The starting design was a 114-residue nanobody, modelled against a lipocalin-like domain-containing protein from Segatella hominis. It met the target with all three CDR loops and part of its framework. The structures here are predictions, and every verdict on binding was calculated from them rather than measured.

Target sequence: MRNSLIIALVFLLSMTCHAQKISISDFVGKTWVADSGYDGCGNIDWNIVFSAKSSEHKFVGKSDNKVSVFTYNTYLCSYNPEKYEASLLGNTNGKYIVFERKYTYKGKEYEDFFCGELLSLESNRLTIRMKHSTILFIAK

Starting nanobody: QVQLVESGGGLVQAEGSLRLSCLVSGDRFHIPFKGWYRQAPGKQREFVARIDIDGSIVYADSVRGRFTISKDNSKKTLYLQMGSLQPEDTAVYYCRLIPPDLYWGQGTQVTVSS

Predicted complex (target, then binder):
Amino acid sequence: MRNSLIIALVFLLSMTCHAQKISISDFVGKTWVADSGYDGCGNIDWNIVFSAKSSEHKFVGKSDNKVSVFTYNTYLCSYNPEKYEASLLGNTNGKYIVFERKYTYKGKEYEDFFCGELLSLESNRLTIRMKHSTILFIAK
Amino acid sequence: QVQLVESGGGLVQAEGSLRLSCLVSGDRFHIPFKGWYRQAPGKQREFVARIDIDGSIVYADSVRGRFTISKDNSKKTLYLQMGSLQPEDTAVYYCRLIPPDLYWGQGTQVTVSS
């Protein structure tokens, strides 16, 4: 009976840990650095700082130290997203993350949209699977 | 959906020249970073040259002074003019638009004979 309770408690703790939902609040307060950079070849550094509804993406060219900074609308959702849905802005929980911004070039509006599956989150490691790549971020 | 079509590769003698082209279909040509990468047999893919939306340009040290990256916004085409080619420039060359969704094309083969 005592061993059964201990086994059940360990099992419940394990299930709780594996079932923990990911929230944007788990990302806030840290700078998330892409381990292999933005280009996967280390030529462009990529850092992300999250807020509840947005993320600031900083790109630094390794060879020229040129800095580019873009702010994206950011939310989590429960389904694999195919487009930006403005009504979901403010949603902070889910298995998928969405990044979106609009910009104007020569009088036309364009959308920069991308998304990924949140595969895992540890205290300082976040793994996101995108359409063509899986990216490890390390918190600093 | 973005499509990238590289062309202009081929066989060329050392000290020769080639011009690579990358045609971008769709409306994503204006994303922040555009570049060329290459992969030689048995090696990892490596950076060659990059141009961003404001025209800033970066080259890998191994090609600086020999290669020139450029773009034509009206044709949505990225170019790589390669001069003074050496056998070590032999590789498959890839153009790439750089949002986080890492698009790679099929590449174009460049072979430099001695």

Residues are numbered sequentially along each chain, not by an antibody scheme. In CDR1, the binder's Phe33 lay against the target's Tyr38, Ile44 and Phe59. In CDR2, Arg50 and Asp54 formed salt bridges with the target's Asp64 and Lys66, while CDR3 stretched from the target's Tyr38 to its His132. Each new design was built from, and compared with, the best so far, called the parent sequence.

The first design was R28Y+H30W+P100M. Arg28 had grazed the target's Asp112 and Phe113, His30 had rested on its Tyr105 and Tyr110, and Pro100 had nestled among its Tyr38, Trp46, Phe114 and Met130. The design underperformed in silico. It could not be placed reliably, so the contacts do not reveal which edit mattered.

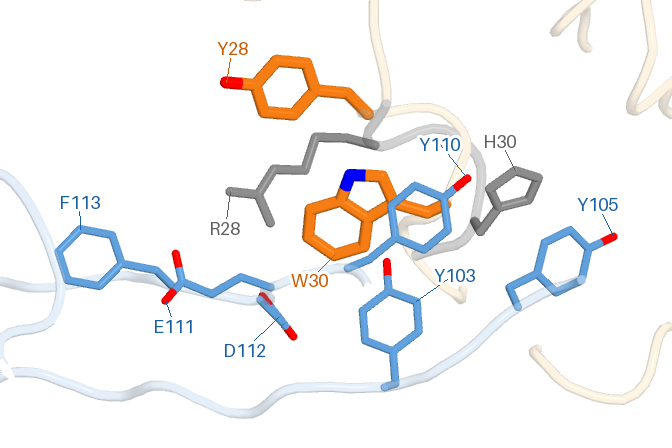
H30W and R28Y overlaid on the parent's pose near the target's Tyr105, Tyr110 and Asp112, with old side chains gray, new ones orange and target residues blue. Throughout, dashed lines are the polar contacts of just the one model drawn; a bond that most other predictions lack is treated as absent in the text.

L102P replaced a CDR3 leucine touching the target's Asp39 and Ser133. Predicted binding stayed about the same. Proline kept the Ser133 contact, and a new salt bridge from binder Arg28 to target Asp112 may have offset hydrogen bonds lost at the target's Tyr38 and Asp39.

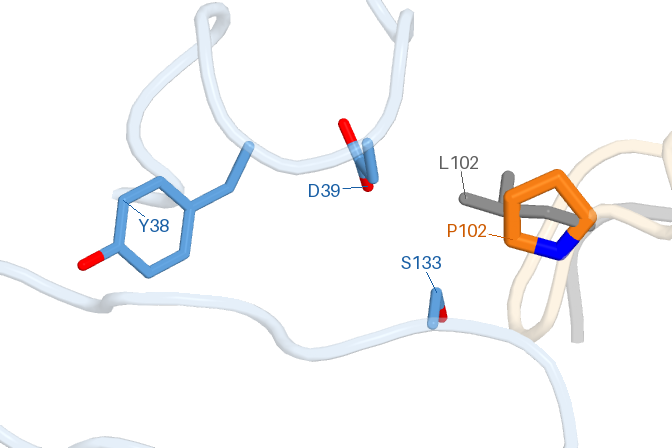
L102P beside the target's Tyr38, Asp39 and Ser133.

F33G+D54T+Y103F altered Phe33 on its hydrophobic patch, Asp54 opposite the target's Lys66, and the binder's Tyr103 against the target's His132. This design was predicted to bind more weakly, and no dependable pose emerged. Removing both an aromatic ring and a charge pair could have contributed.

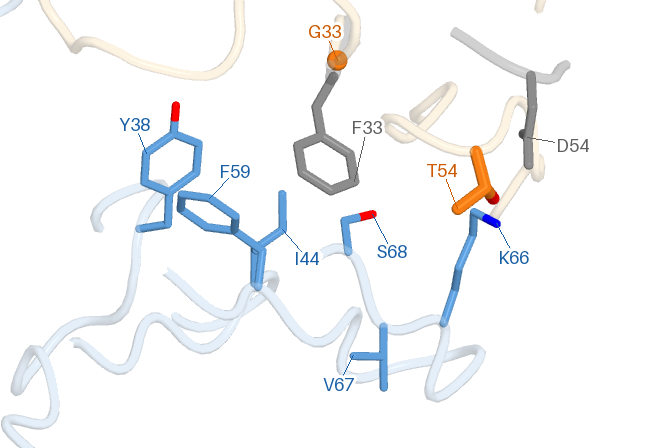
F33G and D54T overlaid on the parent's pose near the target's Ile44, Phe59 and Lys66.

I53V+D54E changed two CDR2 neighbors: Ile53, which had no consistent partner, and Asp54, paired with the target's Lys66. The modelled interaction got much stronger. Both new residues packed against the target's Tyr103, and Glu54 formed a salt bridge with its Arg101. Glutamate's extra methylene may help it reach that charge while lying along the ring, though the edits were not separated. The pair entered the parent sequence.

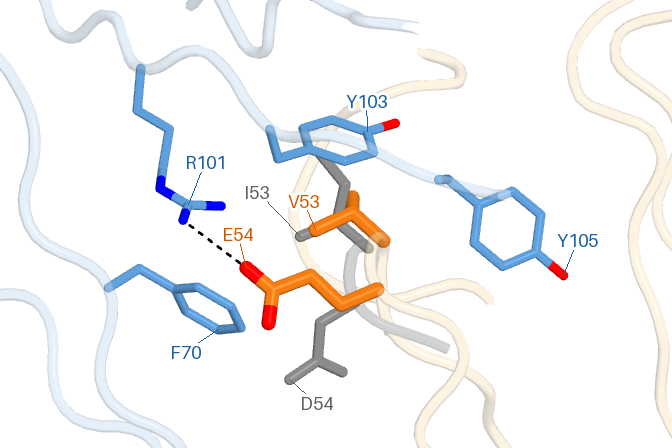
I53V and D54E near the target's Arg101 and Tyr103, with the old binder overlaid on the new pose.

Next came F33Y+R50Y. Phe33 now touched the target's Ile44, Phe59 and Phe70, while Arg50 lay along its Ile44 and paired with its Asp64. The design came out far behind in the prediction, without a trustworthy pose. Tyrosine cannot replace arginine's charge, and a hydroxyl at position 33 may sit poorly among nonpolar neighbors.

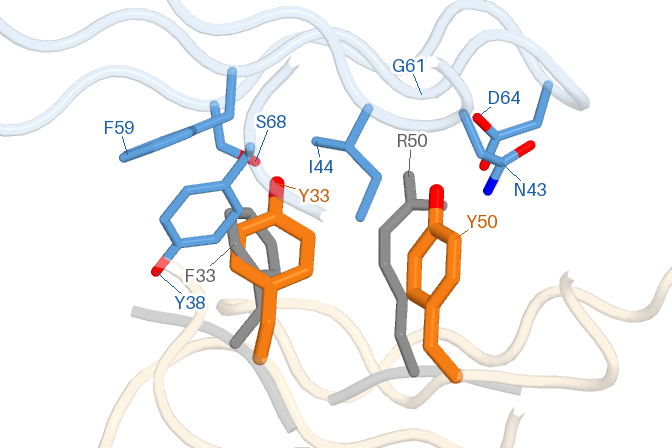
F33Y and R50Y near the target's Ile44, Phe59 and Asp64.

In H30S+I57T, the outgoing histidine had hydrogen-bonded to the target's Tyr103 and touched its Tyr110, and the isoleucine had only brushed its Lys66. The design was predicted to bind better. Ser30 stayed against Tyr103, while Thr57 had no regular partner. The contacts offer no clear explanation, but both edits were kept.

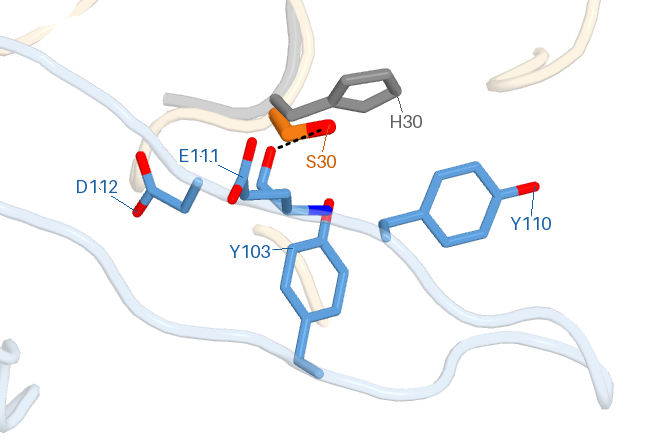
H30S beside the target's Tyr103, Tyr110 and Asp112.

D101T replaced a CDR3 aspartate that hydrogen-bonded to the backbone of the target's Lys131. It underperformed in silico by a wide margin. Threonine made no lasting contact, and neighboring Pro100 lost touch with the target's Tyr38. A short, branched side chain may be unable to hold this stretch of the target.

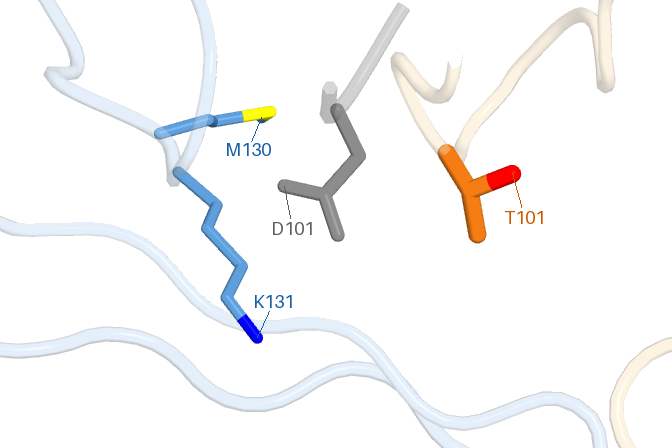
D101T near the target's Met130 and Lys131.

I31N+I98W exchanged two isoleucines, the first skimming the target's Asp112 and the second resting on its Ile44. The prediction came out roughly level. Trp98 still met Ile44, suggesting room for a larger hydrophobic group, while Asn31 found no steady partner. The parent sequence stood.

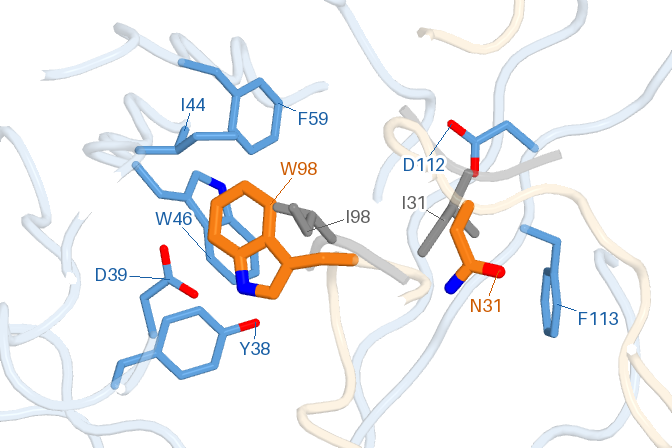
I31N and I98W near the target's Ile44, Trp46 and Asp112.

F33I+R50S returned to Phe33, on the target's Ile44, Phe59 and Phe70, and to Arg50, which bonded to its Asn43 and Asp64. Binding was predicted to be far worse, and the complex could not be modelled with confidence. Losing the flat ring, the salt bridge or both could account for that.

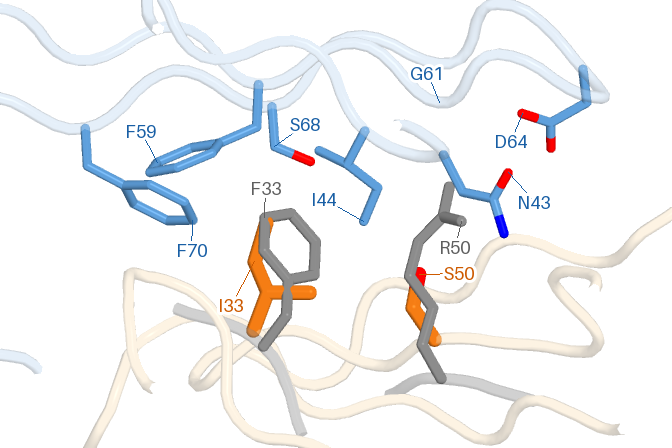
F33I and R50S near the target's Ile44, Phe59 and Asp64.

V58G removed a side chain that leaned on the target's Asp64. This design outperformed the parent sequence in silico and replaced it. Gly58 hardly reached Asp64, but binder Asp52 gained a hydrogen bond to the target's Ser68 and contact with its Phe70, and Pro32 reached its Phe114. Less bulk, or a more flexible backbone, probably let CDR2 settle differently.

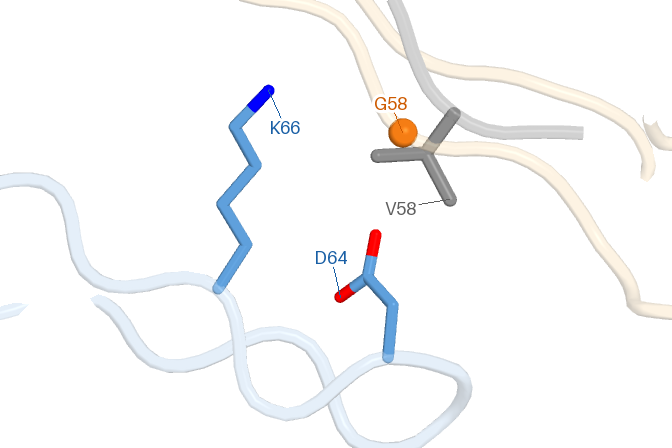
V58G beside the target's Asp64 and Lys66.

D52F+P100M changed that same Asp52, along with Pro100, whose backbone hydrogen-bonded to the target's Ser133. The modelled interaction got much weaker. Phe52 touched the target's Phe59, Ser68 and Phe70, and Met100 its Phe114 and Met130, but the Ser68 hydrogen bond and Glu54's salt bridge disappeared. The added packing apparently did not make up for them.

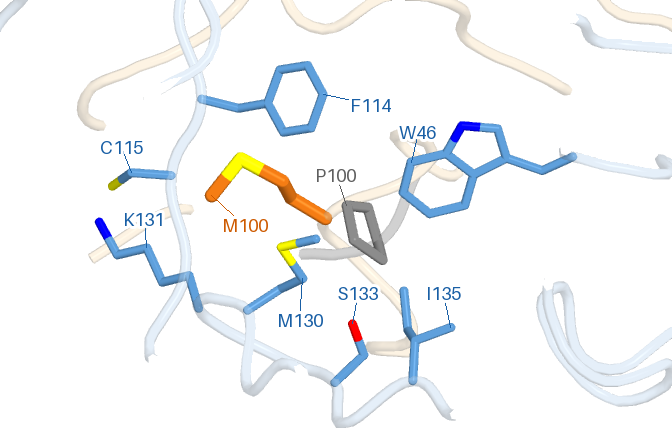
P100M near the target's Phe114, Met130 and Ser133.

F29S+P32F+P99G followed. Phe29 had no stable contact, Pro32 touched the target's Phe59, Asp112 and Phe114, and Pro99 touched its Trp46. The design came out ahead in the prediction. Phe32 sat among the target's Trp46, Phe59, Phe70 and Phe114, Gly99's backbone hydrogen-bonded to its Tyr38, and Ser30 bonded to its Asp112, while Ser29 stayed free. Filling an aromatic pocket with a ring is a plausible reason, although no edit was tested alone. All three were carried forward.

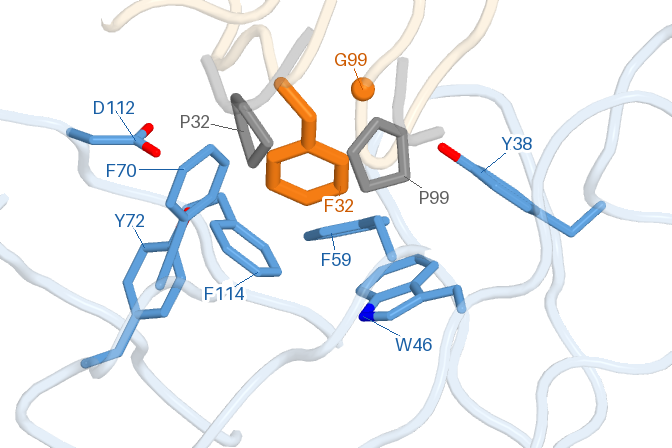
P32F and P99G among the target's Tyr38, Trp46, Phe59, Phe70 and Phe114.

D52F was then tried by itself, again replacing the aspartate that met the target's Ser68 and Phe70. It was predicted to bind more weakly. The ring reached the target's Phe59 but could not hydrogen-bond to Ser68, and binder Phe33 and Val53 both lost contacts. It seems to have crowded its own neighbors.

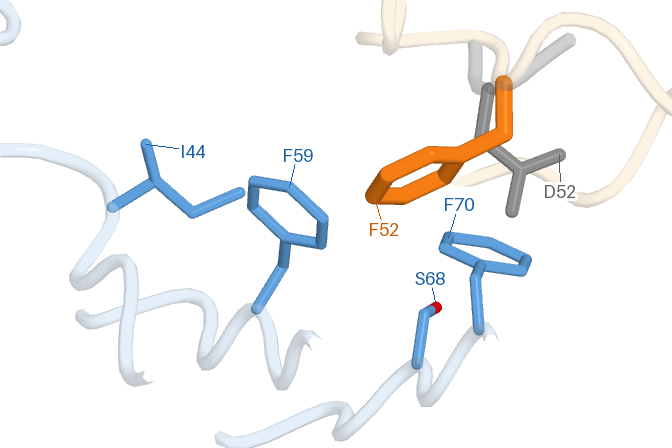
D52F beside the target's Phe59, Ser68 and Phe70.

F32Y+G55L altered Phe32 in its aromatic pocket and Gly55, at the fringe of the target's Tyr105. The design fell far behind in the prediction. Leu55 packed on Tyr105, while Tyr32 picked up the target's Tyr72 but let go of its Trp46 and Phe70. The hydroxyl may have unseated the ring, or leucine may have strained the CDR2 turn.

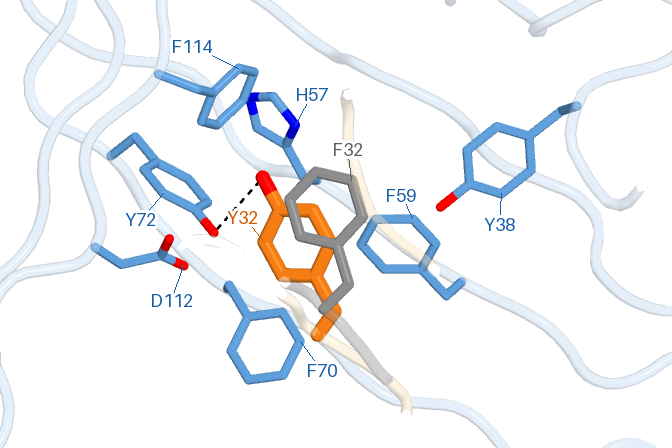
F32Y near the target's Phe59, Phe70, Tyr72 and Phe114.

D52F+L102G replaced Asp52, the partner of the target's Ser68, and Leu102, now resting on the target's Tyr38. The design was predicted to bind worse. Gly102 made no steady contact, and Phe52 again gave up the hydrogen bond for packing. Since D52F alone had also fallen behind, it may be explanation enough.

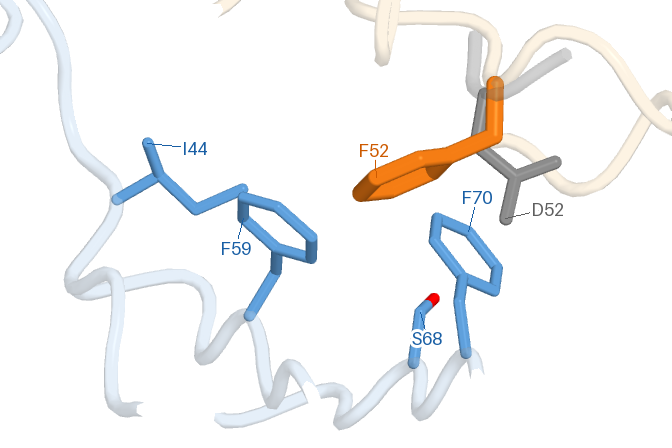
D52F near the target's Ile44, Phe59, Ser68 and Phe70.

F33L swapped out the ring that touched the target's Ile44, Phe59 and Ser68. On its own, this edit made the modelled interaction much weaker. Leucine kept only Ser68, the binder shifted, and Phe32 came away from the target's Trp46 and Phe59. Hydrophobicity alone appears insufficient here, and phenylalanine's shape may also brace its neighbor.

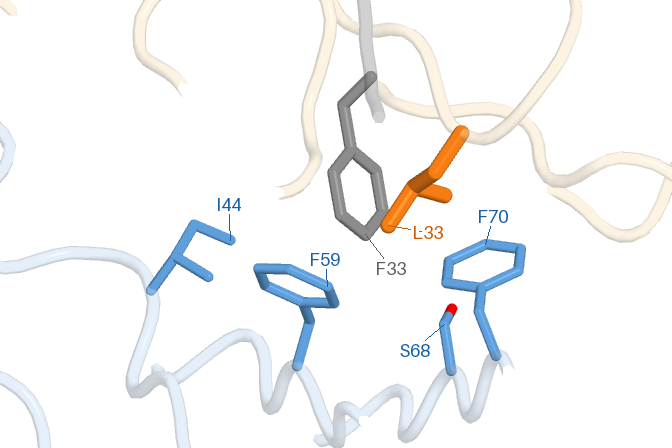
F33L beside the target's Ile44, Phe59 and Ser68.

In D101W+L102S, the aspartate had hydrogen-bonded along the target's Lys131, His132 and Ser133, and the leucine had touched its Tyr38. Predicted binding was essentially unchanged, so the parent sequence remained. Trp101 lay across the target's Met130, Lys131 and His132, while Ser102 just grazed its Asp39. Broad packing may substitute for hydrogen bonds here, something the smaller threonine had not managed.

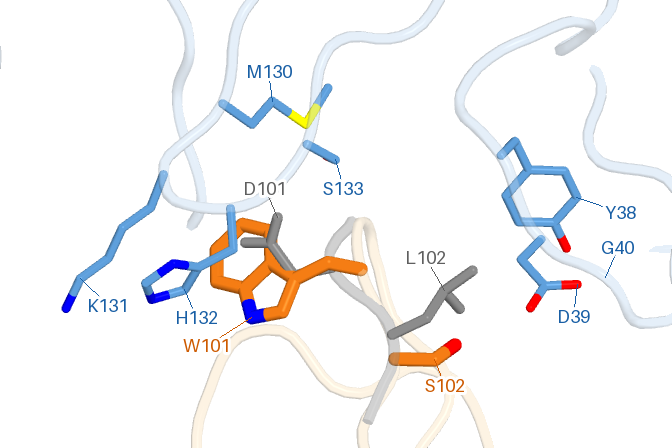
D101W and L102S near the target's Asp39, Met130, Lys131 and His132.

F33T+E54W replaced Phe33, on the target's Ile44, Phe59 and Ser68, and Glu54, which paired with its Arg101 and lay against its Phe70 and Tyr103. The design was predicted to bind far more weakly, and its placement was uncertain. Giving up the ring and the salt bridge together likely cost two anchors.

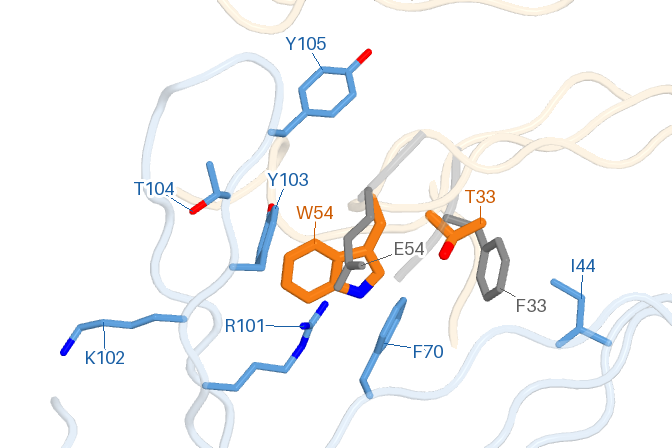
F33T and E54W overlaid on the parent's pose near the target's Ile44, Phe70, Arg101 and Tyr103.

The best design overall combined F29S+H30S+P32F+I53V+D54E+I57T+V58G+P99G. It was predicted to bind far better than the starting nanobody, with a confidently modelled interface.

Final nanobody: QVQLVESGGGLVQAEGSLRLSCLVSGDRSSIFFKGWYRQAPGKQREFVARIDVEGSTGYADSVRGRFTISKDNSKKTLYLQMGSLQPEDTAVYYCRLIGPDLYWGQGTQVTVSS

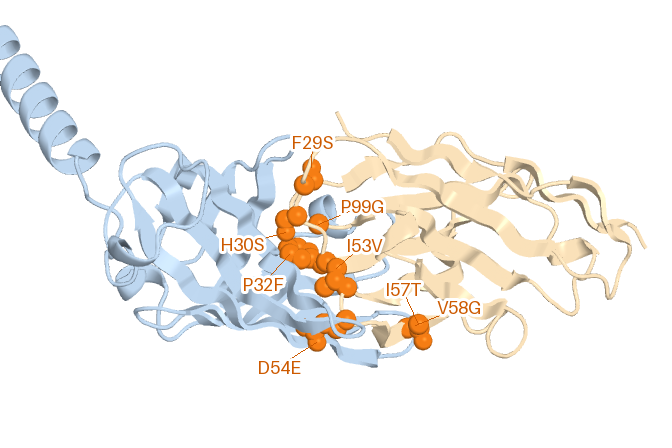
The final complex, with the target pale blue, the binder pale orange and side chains that differ from the start as orange spheres.

For this target, the predictions favor phenylalanines at binder positions 32 and 33, covering the target's Ile44, Trp46, Phe59, Phe70 and Phe114. Position 33 has the firmer evidence, since every design that changed it fell behind, including one with leucine as its only edit. Around that core they favor matched polar partners: Arg50 for the target's Asp64, Asp52 for its Ser68, and Glu54, alongside Val53, for its Arg101 and Tyr103.

The favored design also has small residues at binder positions 30, 58 and 99, though only the glycine at 58 was tested alone. Position 101 appears to need a side chain that holds the target's stretch around Lys131, by aspartate's hydrogen bonds or perhaps tryptophan's broad face, while positions 98 and 102 seem more forgiving. The predictions argue against threonine at 101, phenylalanine at 52 and, less certainly, tyrosine at 32 or methionine at 100. Extra hydrophobic contact tended not to pay when it displaced a well-placed polar interaction in CDR2.